Substitutions in a minibinder against a thioredoxin-like protein from Bacteroidota

The binder covers a surface of this thioredoxin-like protein that is made up of a loop rich in arginine and lysine, the glutamate-bearing face of the helix that follows it, and a neighbouring patch of aromatic side chains. The binder is a helical miniprotein of 63 residues. All structures and binding effects described here are predicted by computation, and none has been measured.

Target sequence: MKFIFLLFISFLTPPAIWSGNFNETAKIAKSSNKLILINFSGSDWCGPCIRLKNEIFVTEVFEKFASENLLLVRADFPRQKKNKLPEAQVKLNETLAERYNNDGKFPFTLLVNSEGKILKTWDGLPKENAAQFVKQLEALSQKK

Starting binder sequence: QEEEMSEEEYDEMYELMDEFAKEKGIKPGPAARMYIRKNPKEFEEWLKKNGKDSKKFLDYLLQ

Here is the predicted structure of the unmutated complex.
């Protein structure tokens, strides 16, 4: 009865993919006419960053919208040795922060176009829930 | 091995970076690291003033 319908739903949505490389993502955005969501995070020290990931970015409503409509870039800045990133990735993250987050705000999230022009910023943990956050992204994506 | 920092050295490095940032009026964490990469001599001199050997930390931060 109900259990048969649950089996048919289990394969629908893959997780959203977060790139560590903005320049390559911008090339894809240009050819696919998609916007880019950038997130600056401190995954092992920043409580609000962890909350943002858990309350928005891993939700089904966000992952479904993002996988279909956005490209995603994350610049992470861990502080624990066990979470150390490769030095090439550290340099990519610092270069992106120099461009978009020179003040070192965490979390800091931006929506940009394929040219890198800022369309909207979220400084800190958004006050919106995941569904409301996606509605903001949807409205901004429909302007072109 | 001689370039690899222990967990204790990693923790000490970030604590010292946070102390340095506080003196400079800079937010701790990634903002401090970005400032130090642009101003490595300031951090080196600060470490020396505070009785710390700077070479291992600067080698890590500048690579």
């Amino acid at each position: 009865m109900k259990f048969i319908f649950l089996l048919f739903i289990s394969f629908l949505t893959p997780p959203a993919i977060w790139s560590g490389n903005f320049n390559e993502t911008a090339k894809i955005a240009k050819s696919s006419n998609k916007l880019i969501l950038i997130n600056f995070s401190g995954s092992d020290w920043c409580g609000p960053c962890i909350r943002l990931k858990n309350e928005i970015f891993v939700t089904e409503v966000f992952e479904k919208f993002a996988s279909e409509n956005l490209l995603l870039v994350r610049a992470d800045f861990p502080r624990q040795k066990k979470n150390k990133l490769p030095e090439a990735q550290v340099k990519l993250n610092e270069t992106l922060a120099e461009r978009y987050n020179n003040d070192g705000k965490f979390p800091f999230t931006l929506l940009v176009n394929s040219e890198g022009k800022i369309l909207k910023t979220w400084d800190g943990l958004p006050k919106e829930n995941a569904a409301q956050f996606v509605k903001q992204l949807e409205a901004l994506s429909q302007k072109k | 091995q001689e370039e690899e920092m222990s967990e204790e050295e990693y923790d000490e490095m970030y604590e010292l970076m946070d102390e340095f940032a506080k003196e400079k009026g800079i937010k701790p964490g990634p903002a401090a690291r970005m400032y130090i990469r642009k101003n490595p001599k300031e951090f080196e001199e600060w470490l020396k003033k505070n009785g710390k050997d700077s070479k291992k930390f600067l080698d890590y931060l500048l690579q």

In the starting model, the binder's first helix lies along the target's basic loop, with Y10, Y14 and D18 facing the target's R79, K81 and K84. The second helix sets P30 against the target's W45, F77 and F106, and presents R33, M34, R37 and K38 to the target helix around E94, A97 and E98. Near the binder's C-terminus, Y60 and Q63 reach the target's K84 and K91. Each design is made from, and compared with, the best one so far, called the incumbent. Substitutions always refer to the binder.

K27R leaves the modelled interface about as good as before. This loop lysine only grazes the target's D103, G104 and K105, and arginine does the same. The binder's Y10 no longer rests on the target's K84, at no evident cost. Exchanging one long positive side chain for another seems to matter little at this edge, and the starting design remains the incumbent.

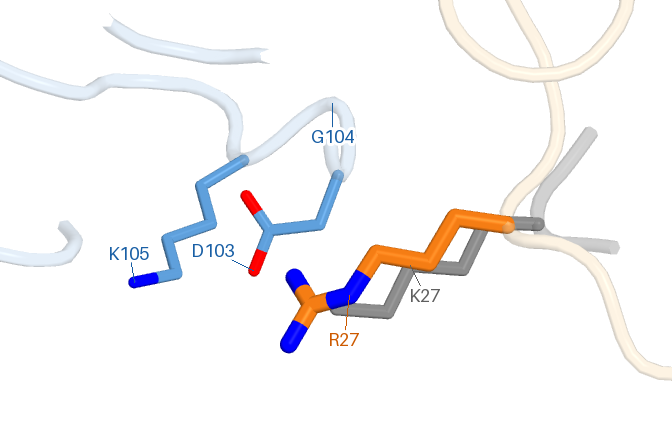
K27R beside the target's D103, G104 and K105, with the old side chain in gray, the new one in orange and target residues in blue. Each close-up shows one of several predicted models, with close polar atoms joined by dashes; a bond that most other predictions lack is treated as absent in the text.

R33L is predicted to be harmful. In the second helix, R33 forms a salt bridge with the target's E94, whereas the leucine design has no reliable docked position. Leucine is shorter and uncharged, so the likely cause is that an acidic part of the target loses its positive partner. R33 is retained.

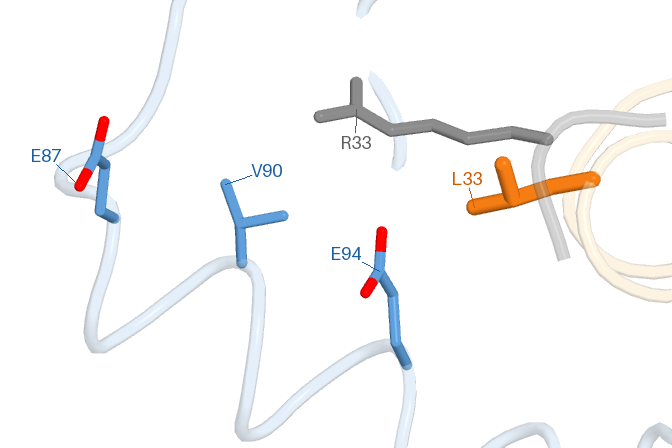
R33L with the target's E87, V90 and E94.

E4D makes no appreciable difference by the score. E4, in the binder's N-terminal loop, brushes the target's K81 and K84, and the shorter aspartate brushes only K81. The negative charge is preserved and the contact was marginal to begin with, which probably explains the indifference. The incumbent stands.

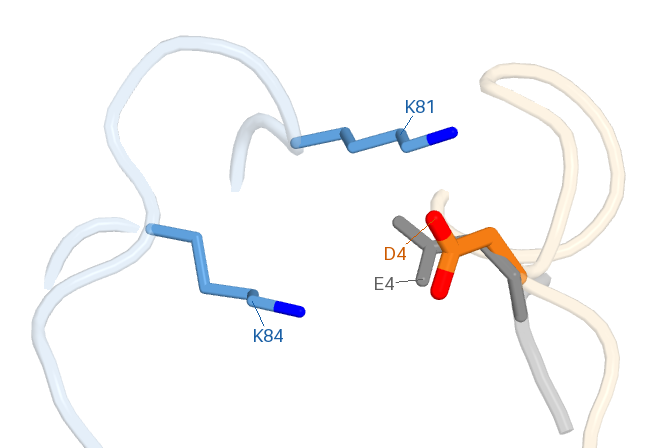
E4D with the target's K81 and K84.

With Y10I and D18T together, the design is less likely to bind, by the model. In the first helix, Y10 lies against the target's K81 and K84, and D18 makes a salt bridge with the target's R79. The variant cannot be placed on the target with confidence. It gives up both a broad ring and a complementary charge, and introduces β-branched residues that tend to suit helices poorly. Either substitution could be responsible, and neither is kept.

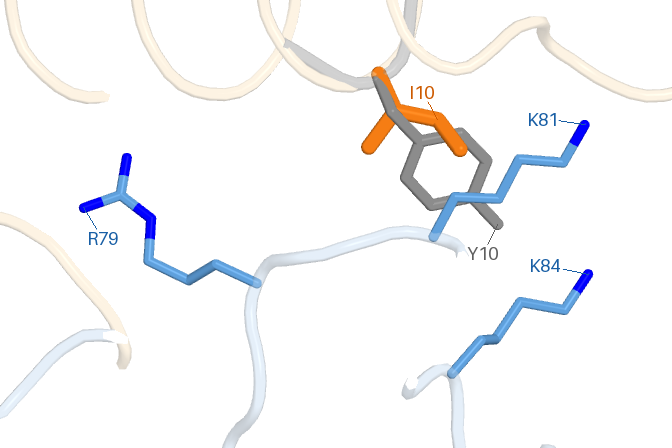
Y10I, with the variant laid onto the earlier design's pose, and the target's R79, K81 and K84.

With Y14W, the modelled interface improves. Y14, in the first helix, rests against the target's R79 and has a main-chain hydrogen bond with it. Tryptophan keeps the packing and hydrogen-bonds to the backbone of R79. Elsewhere, the binder's K27 gains a hydrogen bond to the backbone of the target's D103, while its Q63 loses one to the target's K91. The larger indole ring plausibly offers a better surface for the long arginine side chain. This design becomes the incumbent.

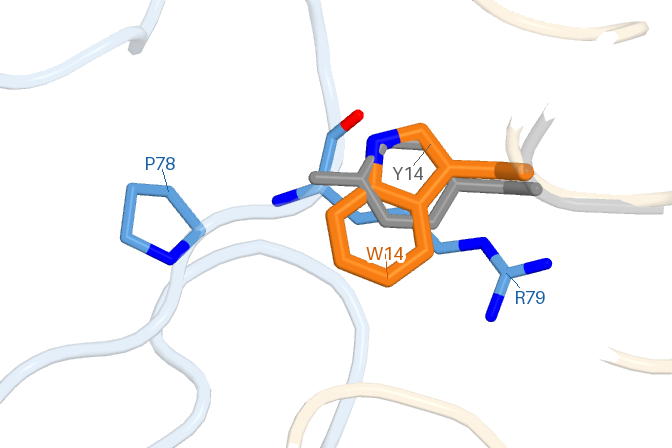
Y14W with the target's P78 and R79.

The pair K38E and Q63E is predicted to destabilize the complex severely. K38, in the second helix, lies against the target's E98 and forms a salt bridge with it, while the terminal Q63 rests on the target's E87. No dependable pose emerges once both are glutamate. Each substitution puts a negative charge where a target glutamate is waiting, so repulsion is a reasonable explanation, though their shares cannot be separated. Both are discarded.

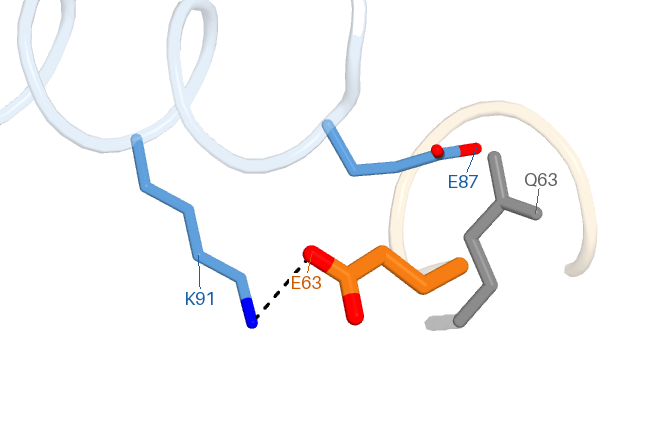
Q63E with the target's E87 and K91.

M34L is far inferior by the score. M34 extends from the second helix over the target's A97, between E94 and E98, and with leucine the model finds no convincing way to dock the binder. Both residues are hydrophobic, which suggests that shape matters here: a slender, flexible methionine may lie over the small alanine in a way that a branched leucine cannot. Methionine stays.

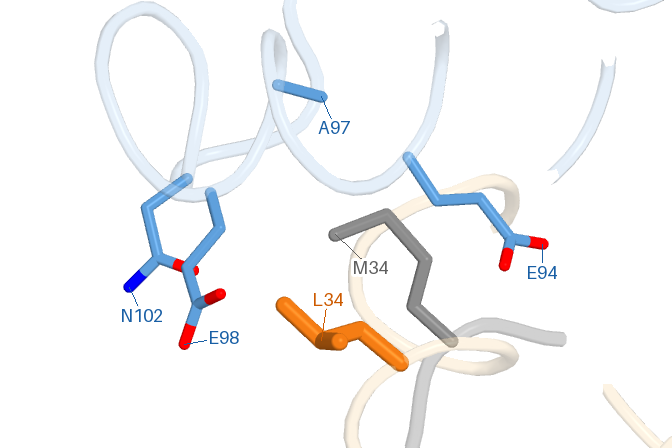
M34L with the target's E94, A97, E98 and N102.

Y10W is predicted to stabilize the complex. In the incumbent, Y10 lies against the target's Q80, K81 and K84. Tryptophan preserves this packing and adds a hydrogen bond to the backbone of the target's R79. An indole suits such a loop, since its face can cover the aliphatic stems of the lysines while its NH can donate to a main-chain carbonyl. The new incumbent carries both W10 and W14.

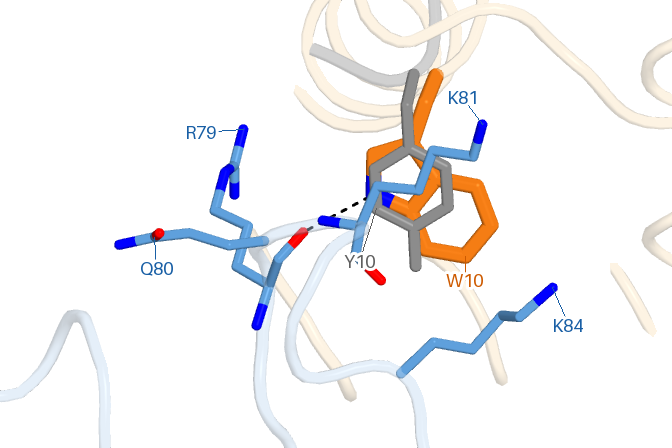
Y10W with the target's R79, Q80, K81 and K84.

The modelled interface deteriorates sharply with Y60R. Y60, in the fourth helix, hydrogen-bonds to the target's E87, but arginine makes no lasting contact with the target. Although a positive side chain might seem a natural partner for a glutamate, the target's K84 is also close by. The rigid ring may be needed to hold a hydrogen-bonding group in place between these opposite charges. Y60 is retained.

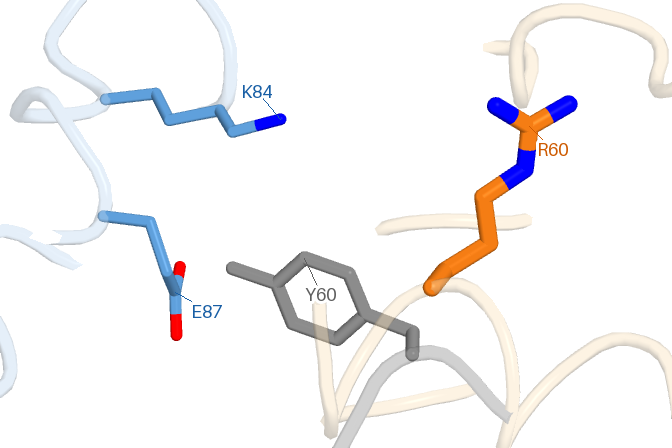
Y60R with the target's K84 and E87.

D18K makes the design much less likely to bind, by the model. The salt bridge from D18 to the target's R79 is no longer possible, and the binder's placement becomes uncertain. Reversing the charge would set a lysine against an arginine in an already basic loop, which probably accounts for the loss. The incumbent is unchanged.

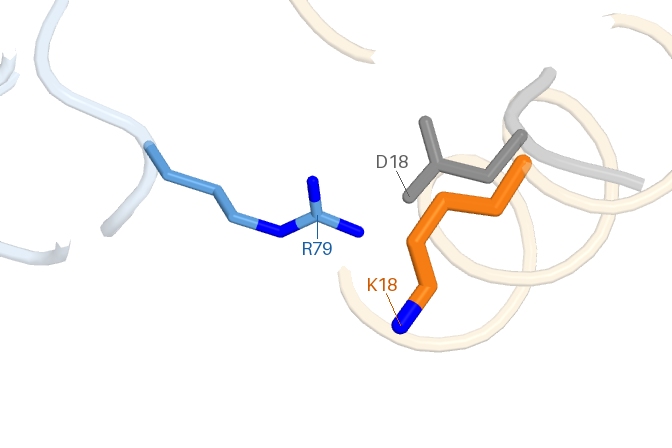
D18K, with the variant laid onto the earlier design's pose, and the target's R79.

S6T is predicted to be harmless, though no more helpful than serine. Both side chains sit in the loop just before the first helix and make only glancing contact with the target's K81. The extra methyl group appears to find nothing useful to do, and the substitution is not carried forward.

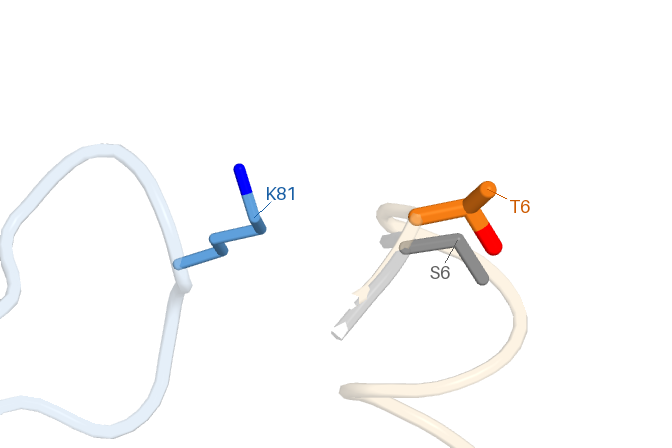
S6T with the target's K81.

Combining W14Y with D18N is predicted to be very harmful. In the incumbent, W14 lies against the target's R79 while D18 pairs with its charge, and the variant has no trustworthy pose. Tyrosine reverses an earlier gain, and asparagine keeps the shape of aspartate without its charge. The starting design docks with Y14, so the lost charge is a suspect, but D18N is not tested alone. Both substitutions are dropped.

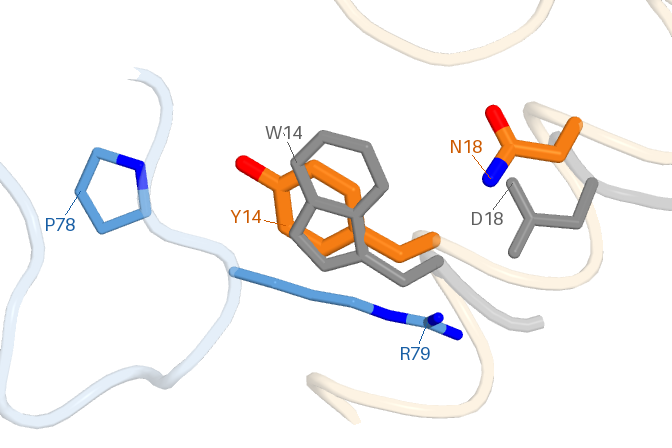
W14Y and D18N with the target's P78 and R79.

M34Q is predicted to destabilize the complex greatly. Where methionine sits snugly on the target's E94, A97 and E98, glutamine only skims these residues and N102. The binder's P30 also loses its packing against the target's W45. Glutamine has a similar reach but a polar tip. Taken with the leucine result, this suggests that the site needs a side chain that is both nonpolar and unbranched, and M34 stays.

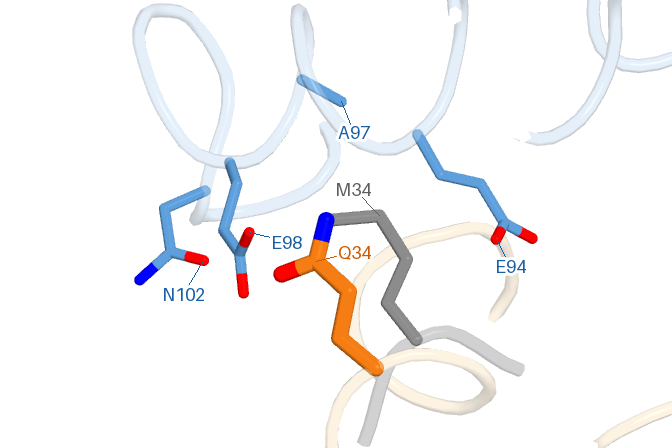
M34Q with the target's E94, A97, E98 and N102.

The design with M5F and E15Q is inferior by the score. Position 5, in the N-terminal loop, keeps its main-chain hydrogen bond to the target's K81, and position 15, in the first helix, remains at the fringe of the target's R79. These unchanged contacts do not explain the decline. Removing a negative charge near the basic loop could contribute, as could the bulkier ring, and neither substitution is adopted.

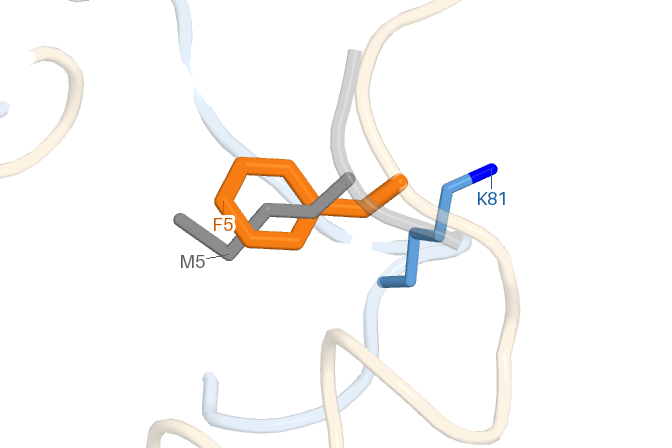
M5F with the target's K81.

With I36F, the modelled interface deteriorates badly. Neither isoleucine nor phenylalanine at this position in the second helix has a persistent contact with the target, so the contacts offer no explanation. One possibility is that the larger ring disturbs the binder's own packing and shifts the residues that do bind. I36 is kept.

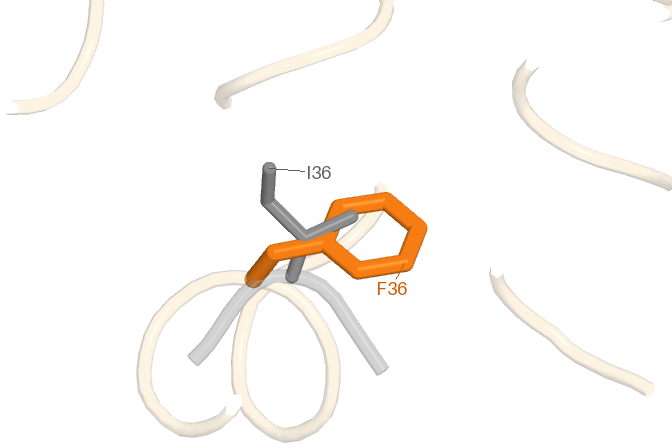
I36F, with no target residue close enough to be drawn.

W14F together with Q63R is far less likely to bind, by the model. Phenylalanine still rests on the target's R79 and has a main-chain hydrogen bond with it, but offers a smaller ring. Arginine at 63 keeps the glutamine's packing on the target's E87 and its main-chain bond to K91, yet loses the hydrogen bond to E87 and brings a positive charge near the target's K84. The binder's K27 comes to rest on the target's D103, while its P30 leaves the target's W45. The smaller ring and the repulsion are both plausible causes, and the incumbent stands.

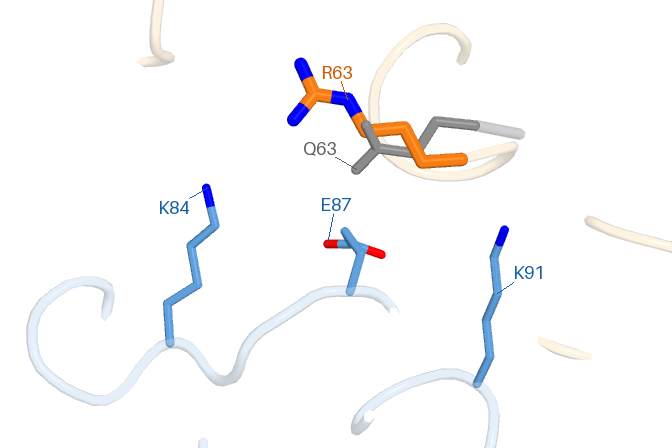
Q63R with the target's K84, E87 and K91.

R33K with R37E is predicted to be helpful. In the second helix, R33 forms salt bridges with the target's E87 and E94, and lysine keeps the one to E94. R37 lies against and pairs with the target's E94, but is also near the positive K91. Glutamate gives up those contacts, exchanging the like-charge encounter with K91 for one with E94. The contacts alone would not suggest a gain. Less crowding of positive charge around K91 may help, but neither substitution can be credited separately. Both enter the incumbent.

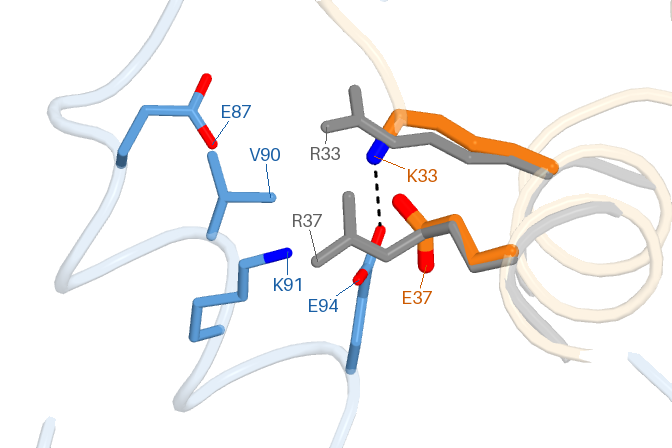
R33K and R37E with the target's E87, V90, K91 and E94.

K27M combined with Y60R is much inferior by the score. The loop residue K27 has only slight contact with the target's D103, G104 and K105, whereas Y60 rests on the target's K84 and E87 and hydrogen-bonds to the latter. The variant does not settle into a credible pose. Y60R alone was already very costly in the model and may suffice to explain this, leaving the effect of K27M unknown. Neither is kept.

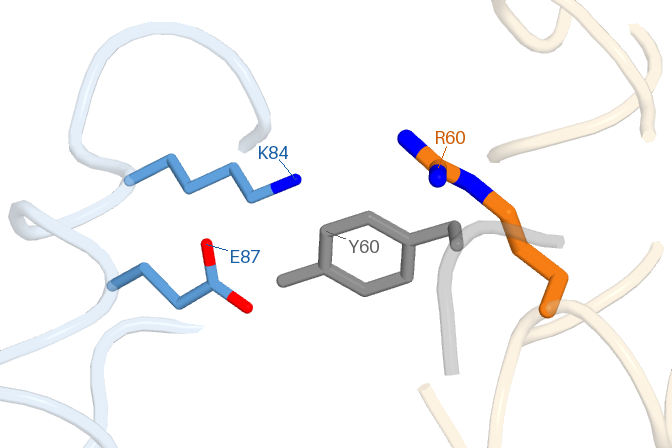
Y60R with the target's K84 and E87.

The best design overall carries Y10W, Y14W, R33K and R37E. It is far superior to the starting design by the score, and its interface is predicted with confidence.

Final binder sequence: QEEEMSEEEWDEMWELMDEFAKEKGIKPGPAAKMYIEKNPKEFEEWLKKNGKDSKKFLDYLLQ

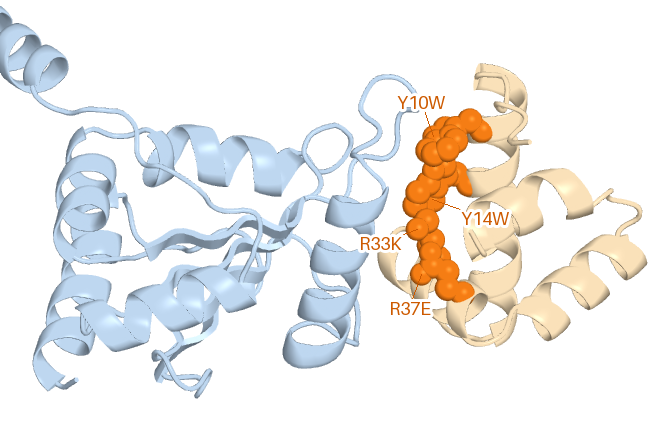
The whole final complex, with the target in pale blue, the binder in pale orange and the side chains that differ from the start as orange spheres.

Along the target's loop from R79 to K84, the predictions favor large aromatic side chains that can also donate hydrogen bonds, with tryptophan at binder positions 10 and 14, and an aspartate at 18 to pair with R79. Along the target's helix, they favor a positive residue at 33 for E94, lysine at 38 for E98, and methionine at 34 over A97. Glutamate at 37 is favored in company with K33, though it is untested alone. The binder's Y60 and Q63 supply neutral hydrogen-bonding partners for the target's E87. Its P30 covers the target's W45, F77 and F106, although no substitution probes that position.

The predictions argue against a positive charge at binder position 18, leucine at 33, leucine or glutamine at 34, phenylalanine at 36 and arginine at 60. They also disfavor the paired changes that put glutamates at 38 and 63, facing the target's acidic residues, or that combine a smaller ring at 14 with arginine at 63. Conservative substitutions at the peripheral positions 4, 6 and 27 are predicted to be tolerated but bring no gain.